How a nanobody sits on a cytidylyltransferase

The target is 2-C-methyl-D-erythritol 4-phosphate cytidylyltransferase from Bacteroidota, an enzyme of the pathway that makes isoprenoid building blocks. The sequence here may be one domain of it.

Target sequence: MDKYVLIVAGGKGLRMGGDLPKQFIPMRGKPLLMHTLEAFHRWDASARIILVLPEDHQPYWNMLCKEIGCKVPHAIVKGGDTRFFSVKNGLDWLLAERRRKGEEDSGLSLVAVHDGVRPFVSPEVVEACFDKAAVTGAVIPVVPMIDSLRETDEKGSHPVDRSRYMAVQTPQVFHLELLTKAYEQPYSSLFTDDASVVEAMGHAIDTVPGDRENIKITTPFDLLIAEAMFAR

The binder is a nanobody, numbered sequentially along its chain.

Starting nanobody: QVQLVESGGGLVQPGGSLRLSCAASRSISDMRGTGWYRQAPGKERESVASHTRDGFVFYADSVKGRFTISRDNAKNTVYLQMNSLKPEDTAVYYCTTYERGETTPSWGQGTQVTVSS

Structure prediction before any mutation:
Amino acid sequence: MDKYVLIVAGGKGLRMGGDLPKQFIPMRGKPLLMHTLEAFHRWDASARIILVLPEDHQPYWNMLCKEIGCKVPHAIVKGGDTRFFSVKNGLDWLLAERRRKGEEDSGLSLVAVHDGVRPFVSPEVVEACFDKAAVTGAVIPVVPMIDSLRETDEKGSHPVDRSRYMAVQTPQVFHLELLTKAYEQPYSSLFTDDASVVEAMGHAIDTVPGDRENIKITTPFDLLIAEAMFAR
Amino acid sequence: QVQLVESGGGLVQPGGSLRLSCAASRSISDMRGTGWYRQAPGKERESVASHTRDGFVFYADSVKGRFTISRDNAKNTVYLQMNSLKPEDTAVYYCTTYERGETTPSWGQGTQVTVSS
Repeated sequence: MDKYVLIVAGGKGLRMGGDLPKQFIPMRGKPLLMHTLEAFHRWDASARIILVLPEDHQPYWNMLCKEIGCKVPHAIVKGGDTRFFSVKNGLDWLLAERRRKGEEDSGLSLVAVHDGVRPFVSPEVVEACFDKAAVTGAVIPVVPMIDSLRETDEKGSHPVDRSRYMAVQTPQVFHLELLTKAYEQPYSSLFTDDASVVEAMGHAIDTVPGDRENIKITTPFDLLIAEAMFAR
Repeated sequence: QVQLVESGGGLVQPGGSLRLSCAASRSISDMRGTGWYRQAPGKERESVASHTRDGFVFYADSVKGRFTISRDNAKNTVYLQMNSLKPEDTAVYYCTTYERGETTPSWGQGTQVTVSS
């Protein structure tokens, strides 16, 4: 069984003297994105890692890999205009690579789609997603909502039963054939994650417990949390 | 926890056929998916086929076109039809499933398949 990991890293182009895209912010001398690649490599060194990265970020990423000495084997694929097209570009490249290698008929290949700014994913969560997806087809990690939730509209808000809600994380893991078929659908603004693309095709999504520490680093506060987590 | 019992294994000549059955103690319509795994002597257990709740089926490359996974919800049974059997198919075959909401799979005890002259 082949295991693939599509790591999606997005952002606007680099600016001179401006904000560095979050995936490149250094933590303990390495970009966040490099920590993310290393997390999957530590989980399974045989997993084939594909990094989907905006074209204008690739020279900088290649320079960082040379300067720091990235030891994680990975392919680099050009991102698209949206996350949907970035994942589709990664899948299209993966299918072409499998054809080049004579592997196109393997039906028990699993693919994870993972946010490049989630460096703290545990090997236990990754393994649970892959193990269950091998049998059920489509698996995502989820965590319970901690704070009380309210639903809002133009007239105000009302409380909701938070026990009926879960926060979605990555990696989202699928049979490769299932995910590639799902990404043949035309783009829809209703697609919020890879699971929603698969659901739109008529396949149910199963869950495993995620990890609160598997945060998506998006704010300056998240960087403070990340610094503390790396010091542990 | 669901109990799974495999049956239908045995000795068969190369090119022969067997049908494995996996009887479940609870309704298989409540399960999130079913699969067949096999383990040959001295080798790691490997996935053979899976059948998702929503009707998608997947096969290992080594068995594609020869094996067919199916379900009979009325009998609470999952099947593996194995045709054109080869000596390399010799293994203990296990069925597995995830019940609704479960993170860990349930396993049967296995059934031996031996393909030999």

Every structure and every binding outcome below was calculated; none was measured.

In the starting model, all three CDR loops meet the target. In CDR1, R32 forms a salt bridge with the target's D206 and rests against T136. In CDR2, S50, T52 and D54 hydrogen-bond around the target's A134, H175, H203 and A204, while F56 covers L178, M201 and H203, and F58 covers L108 and H175. In CDR3, Y98 lies over K132, V135 and T136, E102 bonds to K132 through its backbone, and T103 touches V208 and P209. Framework residues Y37, D61 and K64 add contacts at the edges. This design is the first incumbent, and each mutant is compared with the incumbent of its moment.

Q: The first mutant combines R32W, F58H and Y59V. R32 holds the target's D206 by charge, F58 lies on L108 and H175, and Y59 pairs backbone to backbone with G107. What does the trio do?

A: It is predicted to impair binding by a large margin, so the incumbent stays. W32 still touches T136 and D206 and reaches A204, and H58 gains a hydrogen bond to H175, but V59 only grazes the target. One likely factor is that neutral W cannot form any salt bridge; the three substitutions are not separated.

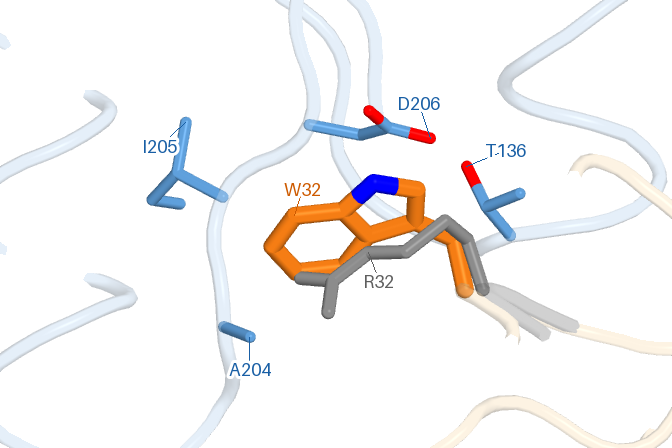
Close-up of R32W, with the old side chain gray, the new one orange and target residues T136, A204, I205 and D206 blue. Each close-up shows one of several predicted models, with close polar atoms joined by dashes; only those that persist from model to model count as bonds in the text.

Q: The next mutant carries R53G, D54S and E102S. R53 has no steady contact, D54 touches the target's H203 and bonds to the backbone of A204, and E102 uses its own backbone to bond K132. What follows from trimming all three?

A: This mutant outperforms the incumbent in silico and replaces it. S54 keeps both of D54's contacts, S102 keeps the backbone bond, and G53 still touches nothing steadily. The listed contacts therefore do not explain the gain, and no single substitution can claim it.

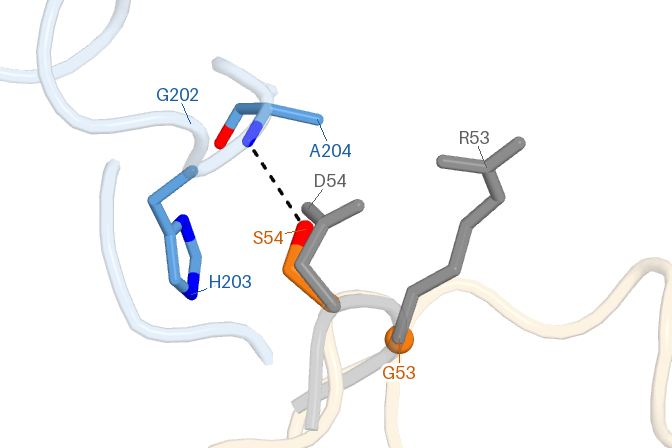
Close-up of D54S and R53G near target residues G202, H203 and A204.

Q: Y59L stands alone. In the new incumbent, Y59 merely brushes the target's G107 and L108. Does swapping its ring for a smaller greasy side chain matter?

A: Hardly: predicted binding is about the same, and the incumbent stays. L59 brushes only L108, and nearby D61 loses a hydrogen bond to the backbone of G107. Y59 had little contact to lose, which probably explains the small effect.

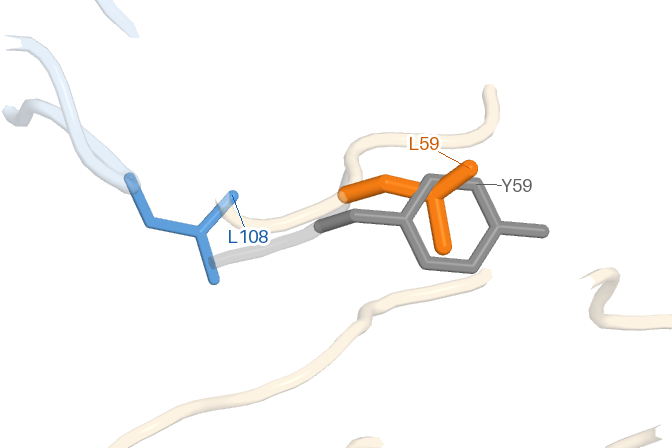
Close-up of Y59L near target residue L108.

Q: Now R32L, G33A and F56R arrive together. R32 bridges to the target's D206, G33 lightly meets V135 and T136, and F56 covers L178, M201 and H203. Where does this mutant settle?

A: Somewhere else. The model moves the binder to a different site, where L32 lies against the target's Y60, M63, L64 and E67, A33 meets M63, and R56 has only glancing contacts. The mutant underperforms the incumbent in silico by a wide margin and is dropped. Putting a charged R where F met a largely nonpolar patch may contribute, though the trio hides each share.

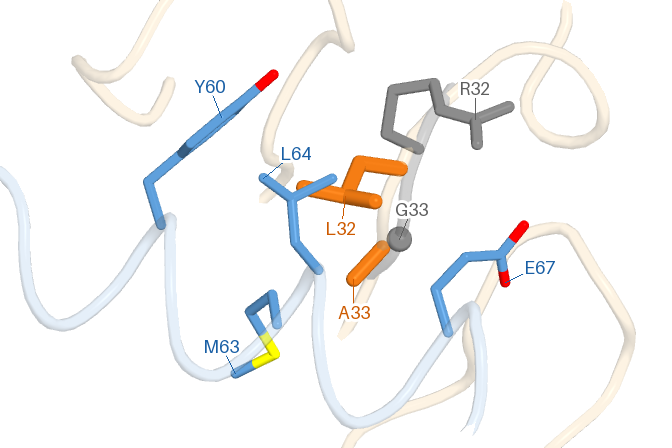
Close-up of R32L and G33A near target residues Y60, M63, L64 and E67, with the old binder laid onto the new pose.

Q: Consider G33M, T52K and Y59N. G33 grazes the target's V135 and T136, T52 touches T136 and hydrogen-bonds to H203, and Y59 has slight contact with G107 and L108. Can the interface absorb them?

A: It is predicted to impair binding severely, and the model finds no placement it can trust, so there are no new contacts to read. The incumbent remains. M and K are both much bulkier than the residues they replace, so crowding is a plausible cause, but an untested one.

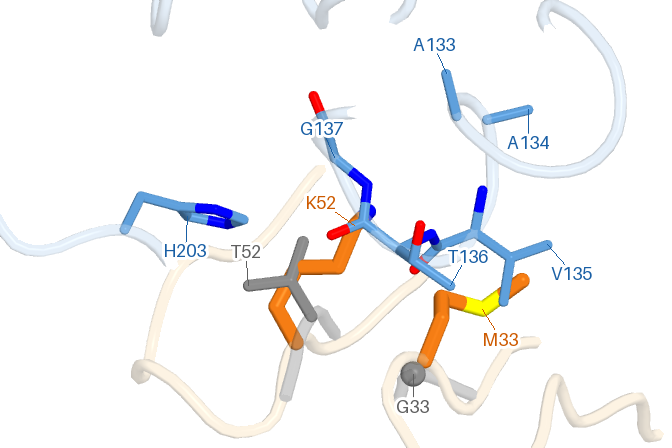
Close-up of T52K and G33M near target residues A133, A134, V135, T136, G137 and H203, with the variant laid onto the earlier design's pose.

Q: Another mutant joins R32H, T34M and T96Y. R32 has its salt bridge with the target's D206, while T34 and T96 each skim V135. What happens when all three change?

A: Again the predicted pose is unreliable, and the mutant falls far behind the incumbent in silico; it is not kept. Larger side chains at both 34 and 96 may crowd the area around V135, but R32H changes too, so the cause stays open.

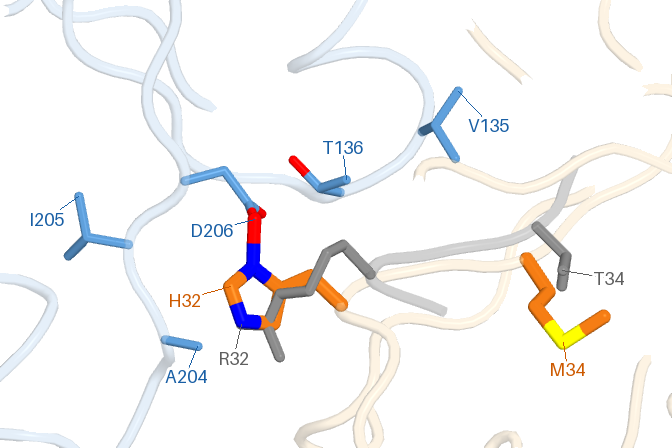
Close-up of R32H and T34M near target residues V135, T136, A204, I205 and D206.

Q: R32E is a single substitution that reverses the charge. R32 pairs with the target's D206 and rests on T136. What does a negative side chain do there?

A: It is predicted to improve binding, and the mutant becomes the incumbent. E32 forms a salt bridge with the target's K132 while still touching T136 and D206. Opposite charges attract, so the K132 pairing probably helps, despite the like charge of D206 close by and the loss of D61's bond to G107.

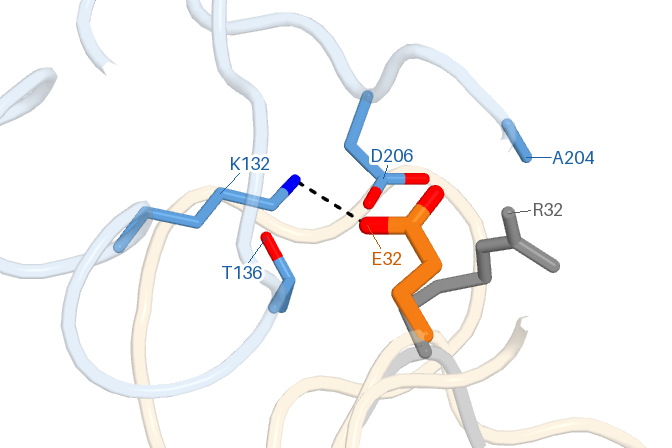
Close-up of R32E near target residues K132, T136, A204 and D206.

Q: I28V shortens a CDR1 side chain that has no steady contact with the target. Does it register?

A: Predicted binding is essentially unchanged, and the incumbent stays. V28 touches nothing steadily either, and one nonpolar side chain replaces another, so a flat result is unsurprising.

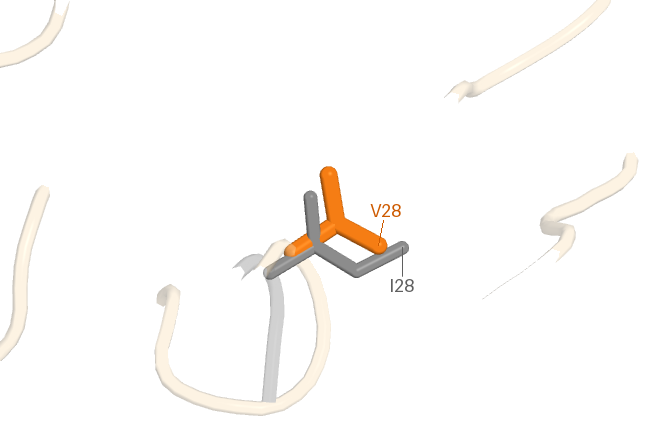
Close-up of I28V, with no target residue close enough to be drawn.

Q: T34G, T96H and S102Y form the next mutant. T34 and T96 both skim the target's V135, and S102 bonds to K132 through its backbone. How does the combination fare?

A: It underperforms badly in silico, and the incumbent holds. H96 now rests on V135, but Y102 loses the backbone bond. Elsewhere, E32 loses T136, S50 its hydrogen bond to H175, and T103 its contact with V208. The damage is spread out, and the combination does not show which substitution starts it.

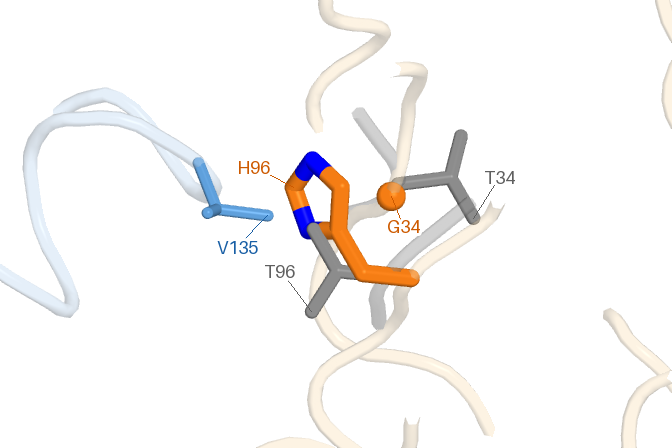
Close-up of T96H and T34G near target residue V135.

Q: What if G35Y, T96H and S102Q are combined? G35 and T96 make slight contact with the target's V135, and S102 has its backbone bond to K132.

A: A large loss in predicted binding follows, and the incumbent is retained. Y35 gains contacts with M1, A134 and V135, and Q102 keeps the backbone bond. S50, however, swaps its bond to H175 for one to the backbone of V135. A large Y in place of G may push neighbors aside, though T96H is also present.

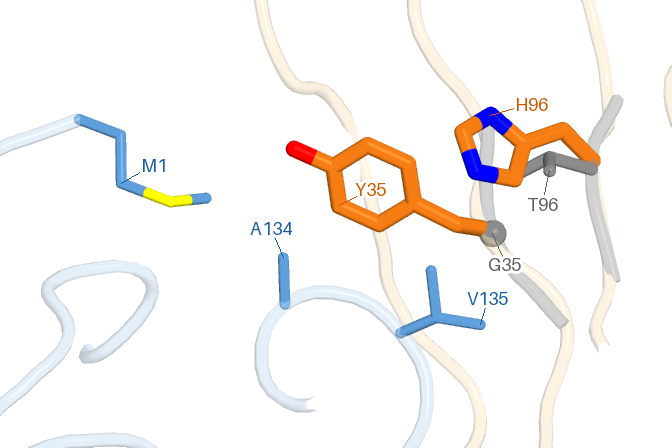
Close-up of G35Y and T96H near target residues M1, A134 and V135.

Q: This mutant has T52I, Y98D and S102Y. T52 touches the target's T136 and hydrogen-bonds to H203, Y98 spreads over K132, V135 and T136, and S102 bonds to K132 by its backbone. Does the binder stay put?

A: The model offers no dependable pose, and the mutant is predicted to impair binding strongly. The incumbent carries on. D98 lacks the broad aromatic face of Y, a likely weakness, but T52I also removes a hydrogen-bonding group.

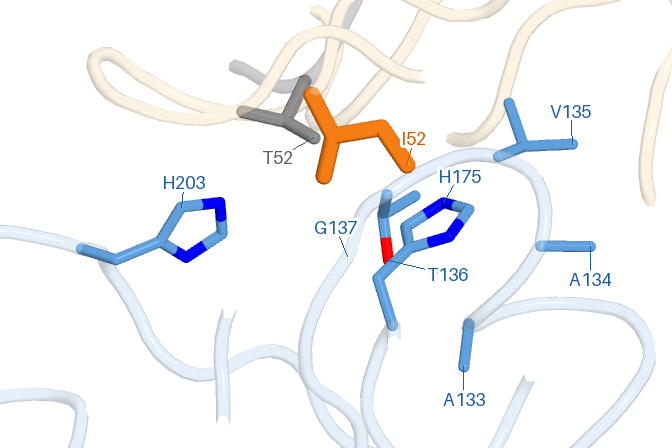
Close-up of T52I near target residues A133, A134, V135, T136, G137, H175 and H203, with the variant laid onto the earlier design's pose.

Q: H51V replaces a CDR2 side chain that just meets the target's V135. Is there any effect?

A: Nothing notable: the mutant is predicted to match the incumbent, which stays. V51 has the same faint contact, so little at the interface has changed.

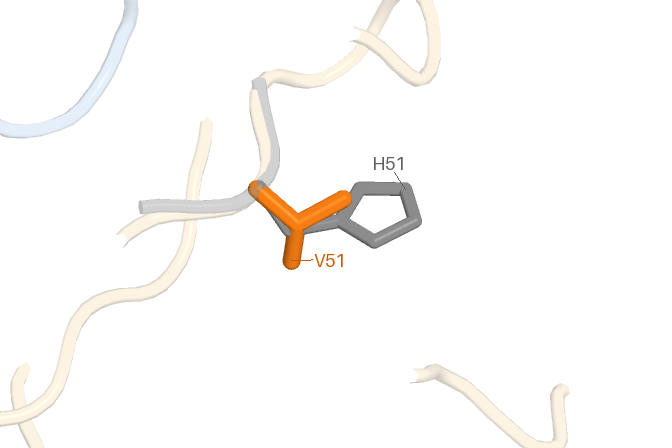
Close-up of H51V, with no target residue close enough to be drawn.

Q: G33Y, S54E and T103Y come as a set. G33 grazes the target's V135 and T136, S54 touches H203 and bonds to the backbone of A204, and T103 rests on V208 and P209. What do three larger side chains do?

A: They leave the model without a credible pose, and the mutant underperforms the incumbent by a large margin in silico. It is set aside. Crowding is the simplest guess, since all three positions grow, but the set cannot say where.

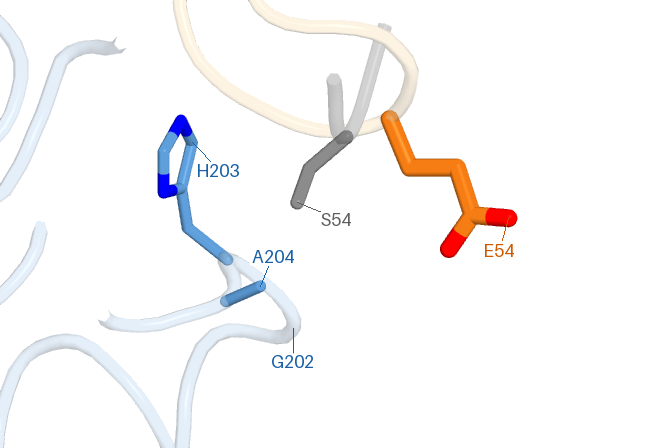
Close-up of S54E near target residues G202, H203 and A204, with the variant laid onto the earlier design's pose.

Q: S102Y, seen before only in company, now appears alone. S102 bonds to the target's K132 through its backbone. Does a big aromatic residue upset this spot?

A: Predicted binding stays about level, and the incumbent is kept. Y102 only grazes K132, and T103 loses V208, yet the model registers no clear cost. So S102Y alone does not account for the large losses in the two mutants that included it.

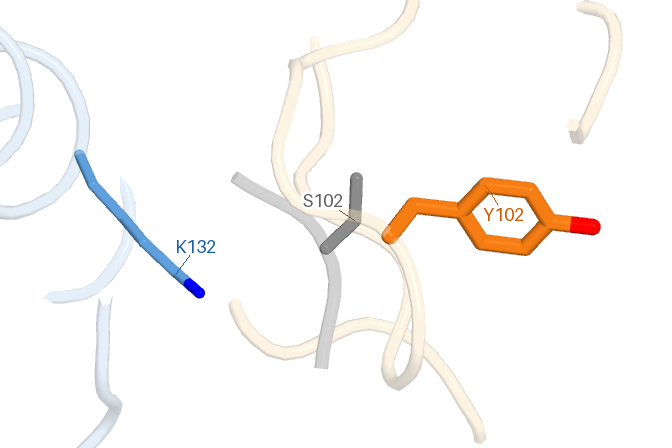
Close-up of S102Y near target residue K132.

Q: F58L exchanges an aromatic ring for a smaller nonpolar side chain. In the incumbent, F58 lies against the target's H175 and E177. Is greasiness enough?

A: Apparently not: the mutant is predicted to impair binding, plainly though not drastically, and the incumbent stays. L58 meets the same two residues, but S50 loses its bond to H175 and F56 its contact with M201. The smaller side chain probably fills the space less well.

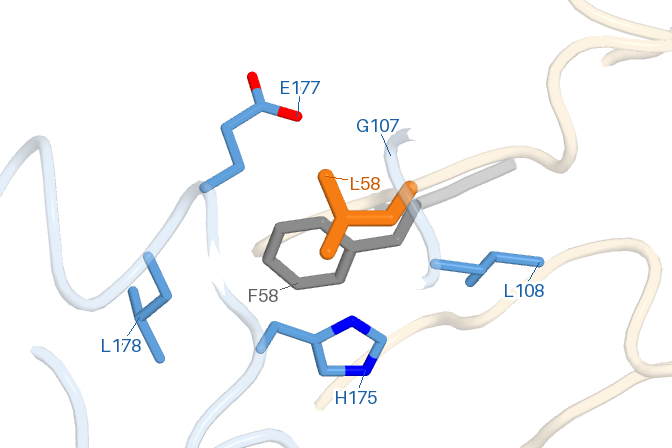
Close-up of F58L near target residues G107, L108, H175, E177 and L178.

Q: Y98Q tests CDR3's Y98 by itself. Y98 covers the target's K132, V135 and T136. Can a polar, non-aromatic side chain stand in?

A: The prediction is a large loss, with no pose the model can support, and the incumbent survives. Q has no ring to lay across that patch, which probably matters; the earlier mutant with D98 also lacked one.

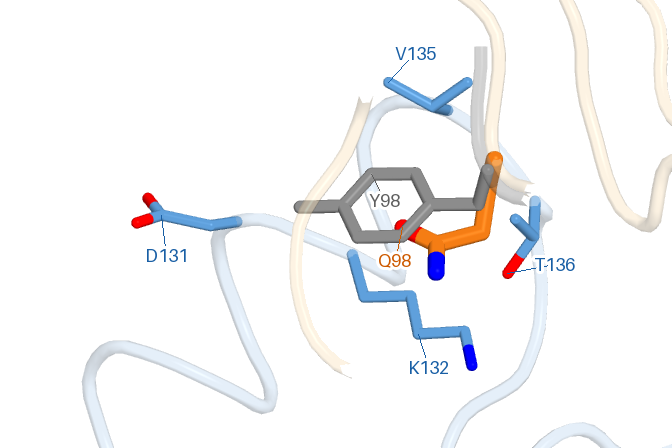
Close-up of Y98Q near target residues D131, K132, V135 and T136, with the variant laid onto the earlier design's pose.

Q: G101D puts a negative charge in CDR3, where G101 lightly touches the target's K132. Does the charge find a partner?

A: Not visibly. Predicted binding is about the same, and the incumbent stays. D101 still only grazes K132, so no salt bridge appears to reward the added charge.

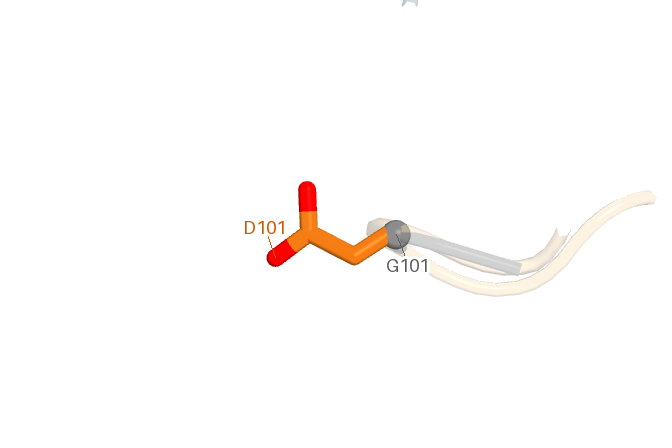
Close-up of G101D, with no target residue close enough to be drawn.

The overall best is therefore the incumbent set by R32E, which also carries R53G, D54S and E102S. It is predicted to bind better than the starting design.

Final nanobody: QVQLVESGGGLVQPGGSLRLSCAASRSISDMEGTGWYRQAPGKERESVASHTGSGFVFYADSVKGRFTISRDNAKNTVYLQMNSLKPEDTAVYYCTTYERGSTTPSWGQGTQVTVSS

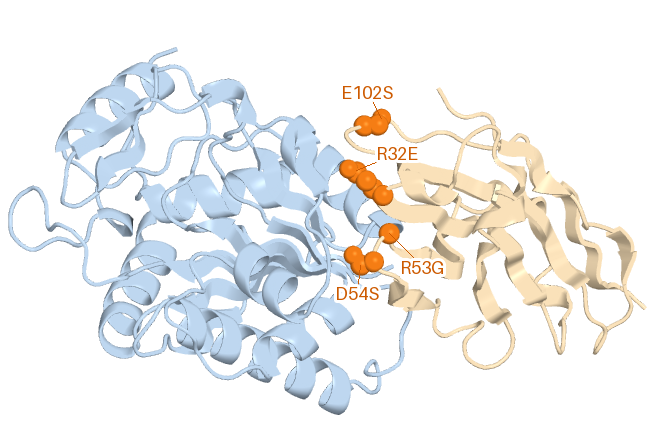
The whole final complex, with the target pale blue, the binder pale orange and the side chains that differ from the start shown as orange spheres.

What does this target want from a binder? The predictions favor an aromatic residue at 98, over the target's K132, V135 and T136; this is the clearest requirement, since Y98Q alone costs the pose. They also favor F at 58, against H175 and E177, where L is worse even alone. At 32 they favor a negative side chain that can pair with K132.

Other advice is more tentative, because the evidence comes from combined substitutions. Keep F56 on its patch of L178, M201 and H203, and keep T52, which bonds to H203. Keep G at 33 and 35, since every mutant with a larger residue there does far worse. Be wary of changing T34 or T96 near V135, or of enlarging S54 or T103. A small polar S at 54 keeps the contacts with H203 and A204.

Positions 28, 51, 59, 101 and 102 tolerate the single substitutions tried, so they offer room for change but, so far, no predicted gain. Above all, avoid giving up the aromatic contacts, and avoid assuming that a new contact means better binding: several mutants gain one and are still predicted to bind far worse.